# A minibinder against an Aha1-like domain protein

The target was a Micrococcaceae protein containing an Activator of Hsp90 ATPase homologue 1/2-like C-terminal domain; the sequence used may represent just one domain.

Target sequence: MDVIFSHAAPSEDDDRGGEGLPAHIHSVLVPVHADQAFEGFTDYLHLWWPLGVYSHFGSGSHISFSQGQMIEESEDGDQHLWGEIIDFEMSQRIVINFSLGMESAPSTRLEFTFAEAGTGTEVGLRHEGWARGSAGKAQYERYERWGEVIEYYARFMGAQL

Starting binder, 63 residues: MTRAERLEILERFAEEAQEFYEEADDPPDSVDFRLDPNRGLLYIVSIRDGAFDVQVLDVDDLR

Co-folded model of the target and the binder:
Amino acid sequence: MDVIFSHAAPSEDDDRGGEGLPAHIHSVLVPVHADQAFEGFTDYLHLWWPLGVYSHFGSGSHISFSQGQMIEESEDGDQHLWGEIIDFEMSQRIVINFSLGMESAPSTRLEFTFAEAGTGTEVGLRHEGWARGSAGKAQYERYERWGEVIEYYARFMGAQL
Amino acid sequence: MTRAERLEILERFAEEAQEFYEEADDPPDSVDFRLDPNRGLLYIVSIRDGAFDVQVLDVDDLR
Repeated sequence: MDVIFSHAAPSEDDDRGGEGLPAHIHSVLVPVHADQAFEGFTDYLHLWWPLGVYSHFGSGSHISFSQGQMIEESEDGDQHLWGEIIDFEMSQRIVINFSLGMESAPSTRLEFTFAEAGTGTEVGLRHEGWARGSAGKAQYERYERWGEVIEYYARFMGAQL
Repeated sequence: MTRAERLEILERFAEEAQEFYEEADDPPDSVDFRLDPNRGLLYIVSIRDGAFDVQVLDVDDLR
């Protein structure tokens, strides 16, 4: 017990795979109140979501929240589940058990928050919960583009970026 | 009605609406038009004094 740092010697389980990596964190300010920022986010997801950044079917598909699920639907009606809502607070927060539908990847924790900020709303994104080892590092790198996604949302909501 | 026919109608009305807002005496702070030709919908998205509004128009009502 007195050799505290000897067990800190590198191992694959301790070597910063996804577990040691930080959350992806982003925020934007939109010029509407939180209930409207939330409505624009949730009810109109299909209008602002950049399919060129994250999608399974690509151009022409429709991403939405339906029955507690984040689902992409192709023009032909095929569905691809991106994640499930695991916590929800109207006009304040949505937490999604998120995988973008990648069957071999463990789910992660994707959180969106909506906080009144003067005459507008600060909309925050926090994505974390990476797997251990190389799979988690791959997840972290895969989700590097959230800044692009949230900027599309912000422009849709009238923000000047 | 085909997707192409829906798109043509939606684009025509969006152009007319854009001209209306460009000529308005008291326009909203922002206005944006989004087309969903697969579902035959036109969305007019506007913000006025921090109020977000979406008007949804069906292609069957526009033709």

The target's site combined a largely nonpolar patch (V32, G40, Y44, L47, F156, M157) with polar groups, among them Q36, H46, H62 and E75. The starting binder met it mainly through three strands and a loop.

All structures and outcomes here were computed, so they are predictions of binding rather than measurements. Each mutant was made from the incumbent, the best design up to that point, and compared with it. Swaps always refer to binder residues.

## N38→A

The binder bearing N38→A was predicted to stick about as well as the incumbent, which was kept. The loop asparagine had hydrogen-bonded to target E75, which alanine scarcely reached. Binder R3 gained a salt bridge to that glutamate, perhaps compensating.

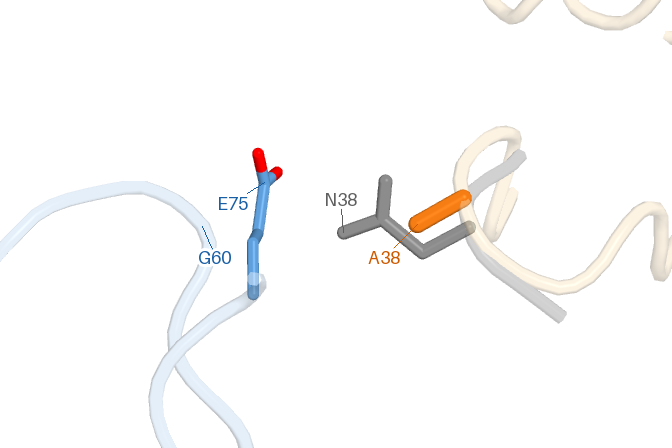
N38→A beside target G60 and E75, with the old side chain gray, the new one orange and target residues blue. In every panel, a dashed line is a polar contact in that particular model; a bond that most other predictions lack is treated as absent in the text.

## R34→V

Assessed for binding, the R34→V mutant was computed to be weaker and was dropped. From the first strand, arginine had hydrogen-bonded to the backbone of target L47. Valine only grazed that residue, suggesting that the position needed a longer side chain.

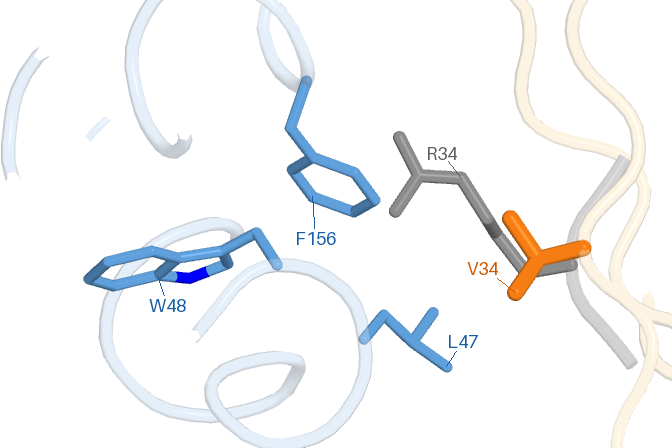
R34→V with target L47, W48 and F156.

## R3→Y, R34→M and V45→M

Predicted affinity fell sharply after R3→Y, R34→M and V45→M, and the incumbent stood. The original residues had respectively brushed target E75, bonded to the L47 backbone and rested against F156. The mutant could not be placed reliably on the target, so no single swap could be blamed.

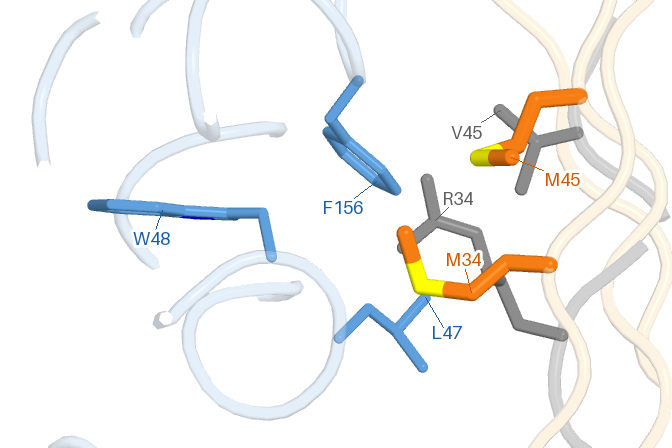
R34→M and V45→M with target L47, W48 and F156.

## A51→Q

Bearing A51→Q, the binder was expected to bind more strongly, and it became the incumbent. This third-strand position touched target Q36 only lightly with either residue, so its own contacts did not explain the gain. Elsewhere, binder R3 formed a salt bridge with target E75 and binder N38 a hydrogen bond to the target G60 backbone, suggesting an indirect benefit.

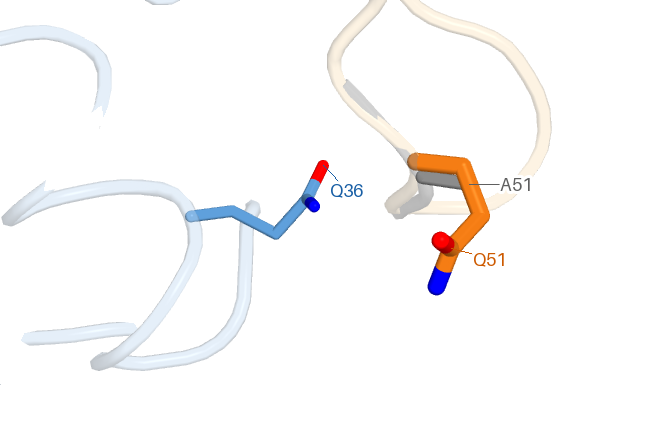
A51→Q beside target Q36.

## Y43→H

The Y43→H mutant was a worse predicted binder than the incumbent and was discarded. Histidine preserved the second strand's packing against target L47 but lost tyrosine's hydrogen bond to target H46, plausibly for lack of reach. The two interactions that had arrived with A51→Q also vanished.

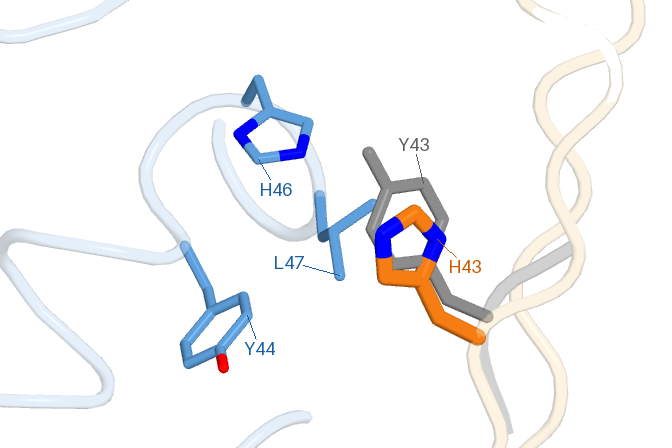
Y43→H with target Y44, H46 and L47.

## Q51→V

With Q51→V, the binder was modelled to hold the target about as well as the incumbent, so glutamine stayed. Valine likewise just skimmed target Q36, while binder N38 lost its bond to the target G60 backbone. Apparently neither that bond nor the glutamine amide was essential.

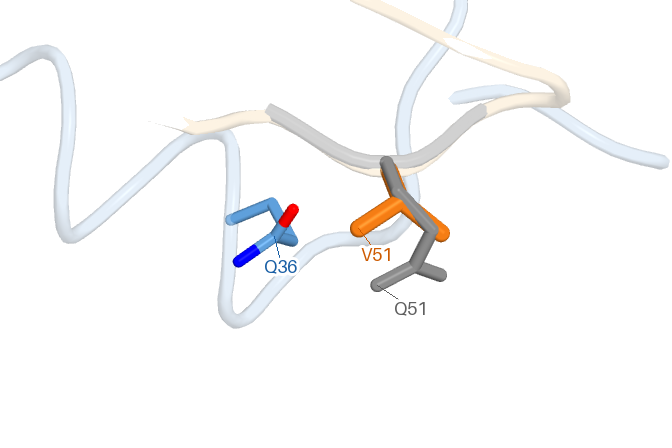
Q51→V beside target Q36.

## F52→V

Computed binding was far weaker for the F52→V mutant, which was rejected. On the third strand, phenylalanine had packed against target Q36, G40, Y44, F156 and M157, while its backbone hydrogen-bonded to Q36. No dependable binding arrangement emerged with valine, which was probably too small to span this patch.

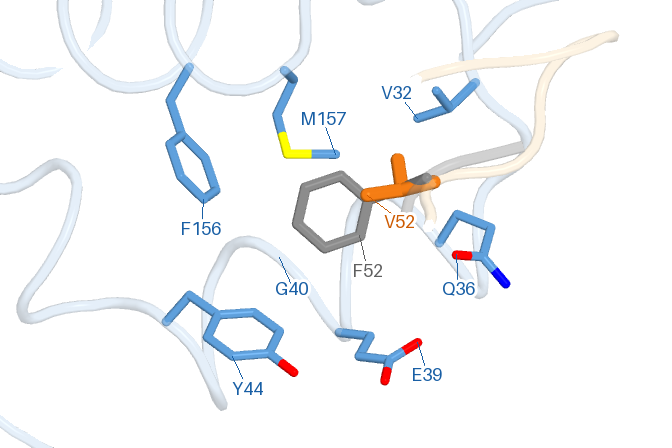
F52→V with target Q36, G40, Y44, F156 and M157.

## D36→E, I47→V and F52→L

After D36→E, I47→V and F52→L, predicted affinity was greatly reduced, and none was kept. Binder D36 had only grazed target H62, whereas binder I47 had lain against target V32 and M157, adjoining the patch covered by F52. Shrinking both nonpolar residues together may have removed too much packing, but the mutant's placement was uncertain and the effects were inseparable.

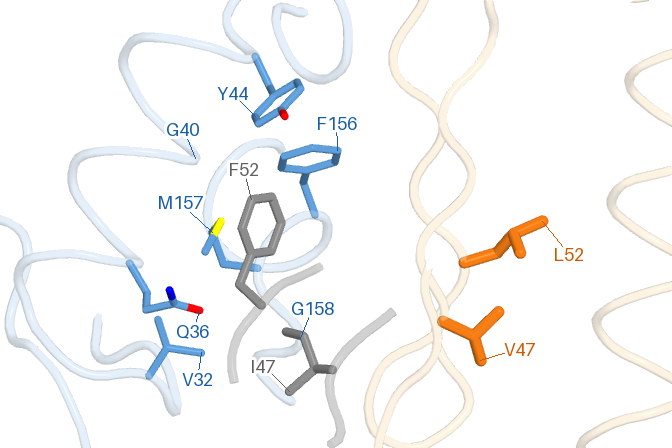
F52→L and I47→V laid onto the earlier design's pose, with target V32, Q36, Y44, F156 and M157.

## S30→H

Carrying S30→H, the binder was predicted to bind more strongly and took over as incumbent, retaining Q51. Serine on the first strand had hardly met target G158. Histidine packed against it and hydrogen-bonded to the backbones of target R155 and F156. A helix end often leaves backbone groups without partners, and the larger polar ring seemed suited to reaching them.

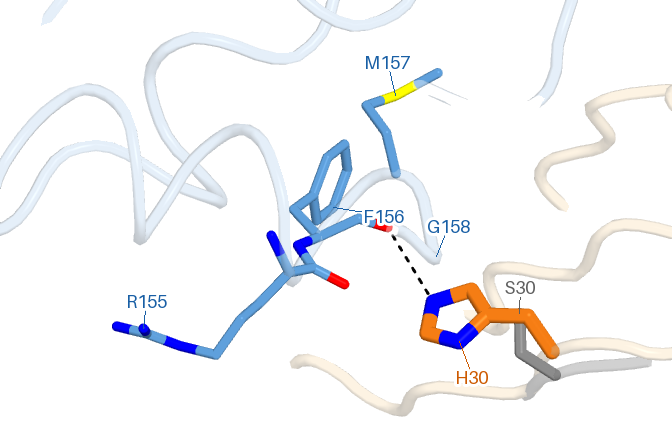
S30→H with target R155, F156, M157 and G158.

## N38→Q, Q51→R and V54→S

The mutant combining N38→Q, Q51→R and V54→S was a far worse binder in the model and was set aside. Q38 lost asparagine's hydrogen bond to target E75, and R51 lost a bond to target Q36 that glutamine made in this incumbent. S54 kept valine's contact with target Y44 and added a hydrogen bond, while binder F52 lost packing with target E39. The new bond apparently could not offset the combined losses.

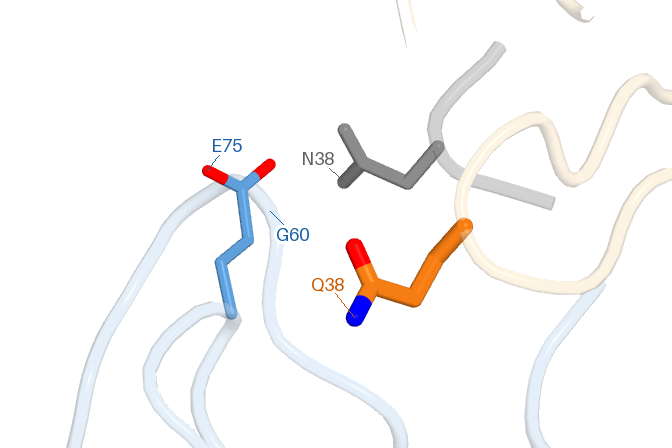
N38→Q with target G60 and E75.

## H30→E, Y43→V and V45→Y

Expected affinity dropped steeply after H30→E, Y43→V and V45→Y, leaving the incumbent in place. The binder sat differently on the target. Glutamate, normally unable to donate hydrogen bonds, replaced histidine's backbone bonds with no lasting contact. V43 packed against target L47 and F156 but lacked the bond to H46. Y45 left target F156 for W48 and Y152 and bonded to the L47 backbone. These new contacts accompanied a poorer overall fit.

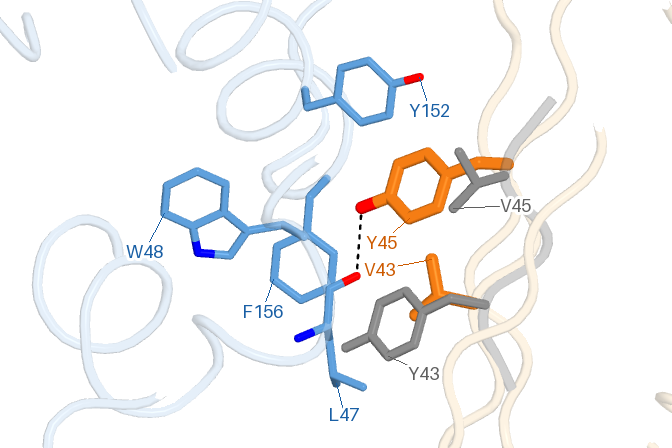
V45→Y and Y43→V, with the old binder laid onto the new pose, near target L47, W48, Y152 and F156.

## I47→Y and G50→S

Bearing I47→Y and G50→S, the binder was computed to bind less strongly and was not retained. Tyrosine gave up target V32, packed against F156, M157 and G158, and bonded to the F156 backbone. Binder H30 lost that same bond and its G158 packing, suggesting competition for one surface. The loop serine made only glancing contacts, and binder Q51 lost its bond to target Q36.

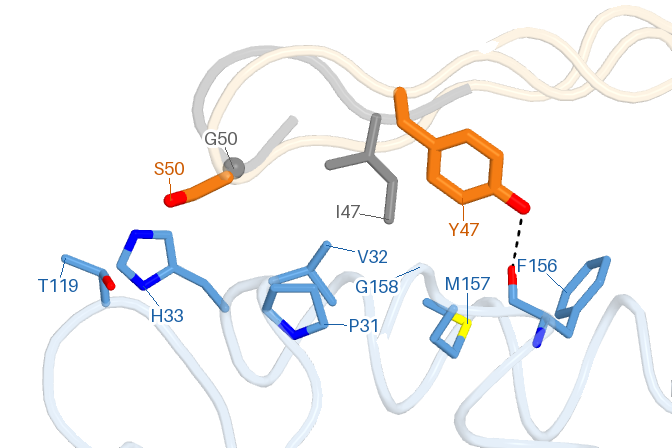
I47→Y and G50→S with target P31, V32, H33, T119, F156, M157 and G158.

## L41→F and F52→V

The L41→F, F52→V mutant was a much poorer predicted binder, so the incumbent remained. Position 41, on the second strand, made no stable target contact with either residue. V52 kept its backbone bond and packing with target Q36 but lost the nonpolar patch, consistent with the earlier result for valine alone. Binder H30, R34 and Q51 also lost interactions.

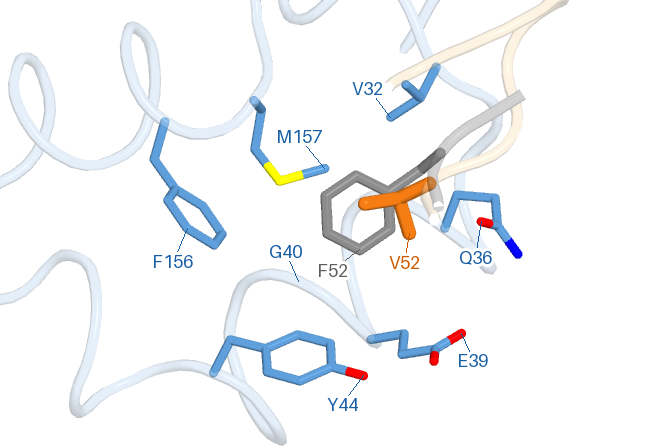
F52→V with target Q36, E39, G40, Y44, F156 and M157.

## E8→A

The binder with E8→A was expected to stick about as well as the incumbent, and the swap was not adopted. Neither residue at this helix position engaged the target steadily, which fitted the neutral result.

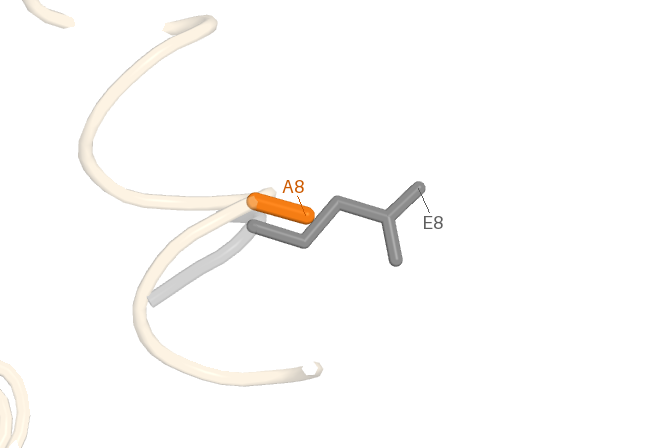
E8→A, with no target residue near enough to draw.

## V31→L and R34→K

Modelled binding was stronger for the V31→L, R34→K mutant, and both first-strand swaps were carried forward. Position 31 had no persistent target contact before or after. Lysine kept the packing against target L47 and F156 that arginine made in the incumbent, but lost the L47 backbone bond; binder Q51 also lost its bond to target Q36. The contacts did not explain the gain, although comparison with valine suggested that reach mattered more at 34 than the bond.

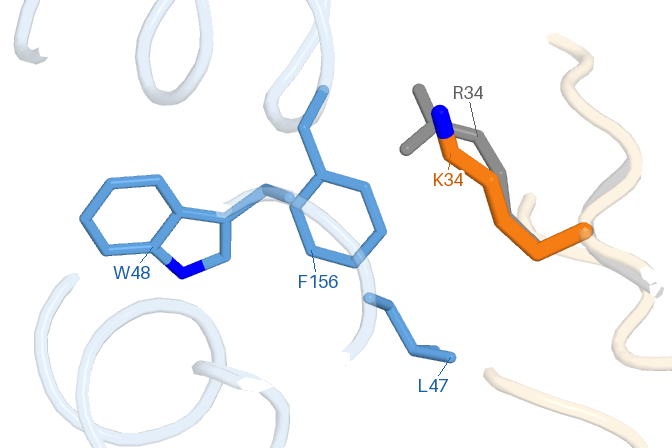
R34→K with target L47, W48 and F156.

## N38→Y, Q51→V and F52→L

Predicted affinity improved after N38→Y, Q51→V and F52→L, giving a new incumbent. Tyrosine traded the hydrogen bond to target E75 for broader packing across S59, G60 and E75, and neighboring binder R39 gained a bond to the G60 backbone. V51 merely brushed target Q36. L52 retained the backbone bond to Q36 and packing with target Y44 and M157, though it covered less than phenylalanine. Binder Y43 lost its bond to target H46. The loop's gains may have outweighed these losses, but no swap could be credited alone.

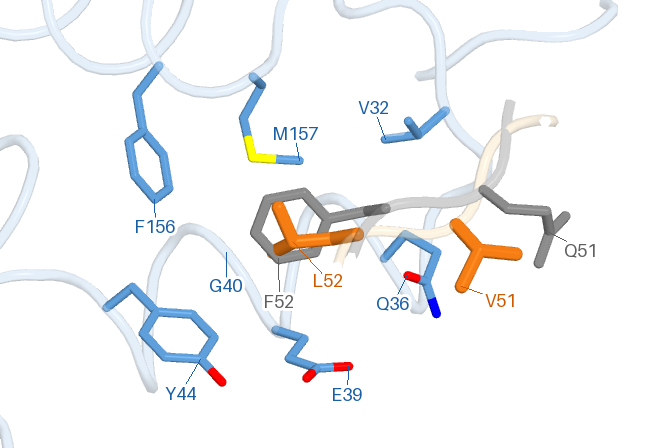
F52→L and Q51→V with target Q36, G40, Y44, F156 and M157.

## The resulting design

That mutant was the overall best, carrying S30→H, V31→L, R34→K, N38→Y, A51→V and F52→L. It was predicted to bind far better than the starting design, with a confidently modelled interface.

Final sequence: MTRAERLEILERFAEEAQEFYEEADDPPDHLDFKLDPYRGLLYIVSIRDGVLDVQVLDVDDLR

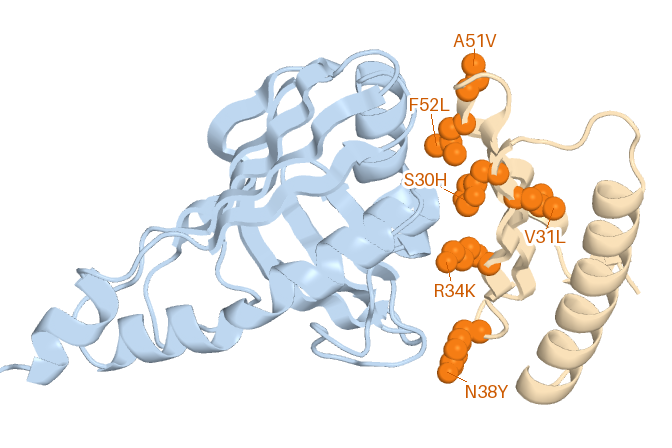
The whole final complex, with the target pale blue, the binder pale orange and side chains that differ from the start as orange spheres.

## What the target wanted

The predictions favored a nonpolar strand face, with binder Y43 on target L47, V45 on F156, I47 on V32 and M157, and V54 on Y44. Binder position 52 needed a sizable hydrophobic side chain: phenylalanine served, as did leucine in a combination that preserved I47.

Around this core, they favored histidine at 30 to bond with the target backbone near F156, and a long side chain at 34, lysine or arginine, to reach target L47. In the best design, binder Y38 and R39 engaged the target loop around G60, and binder R3 paired with target E75.

The predictions disfavored valine at 34 or 52 and histidine at 43. Enlarging 45 or 47 also fared poorly, though this was tried only alongside other swaps. Individual hydrogen bonds were an unreliable guide, since some were gained in weaker mutants and others lost in stronger ones.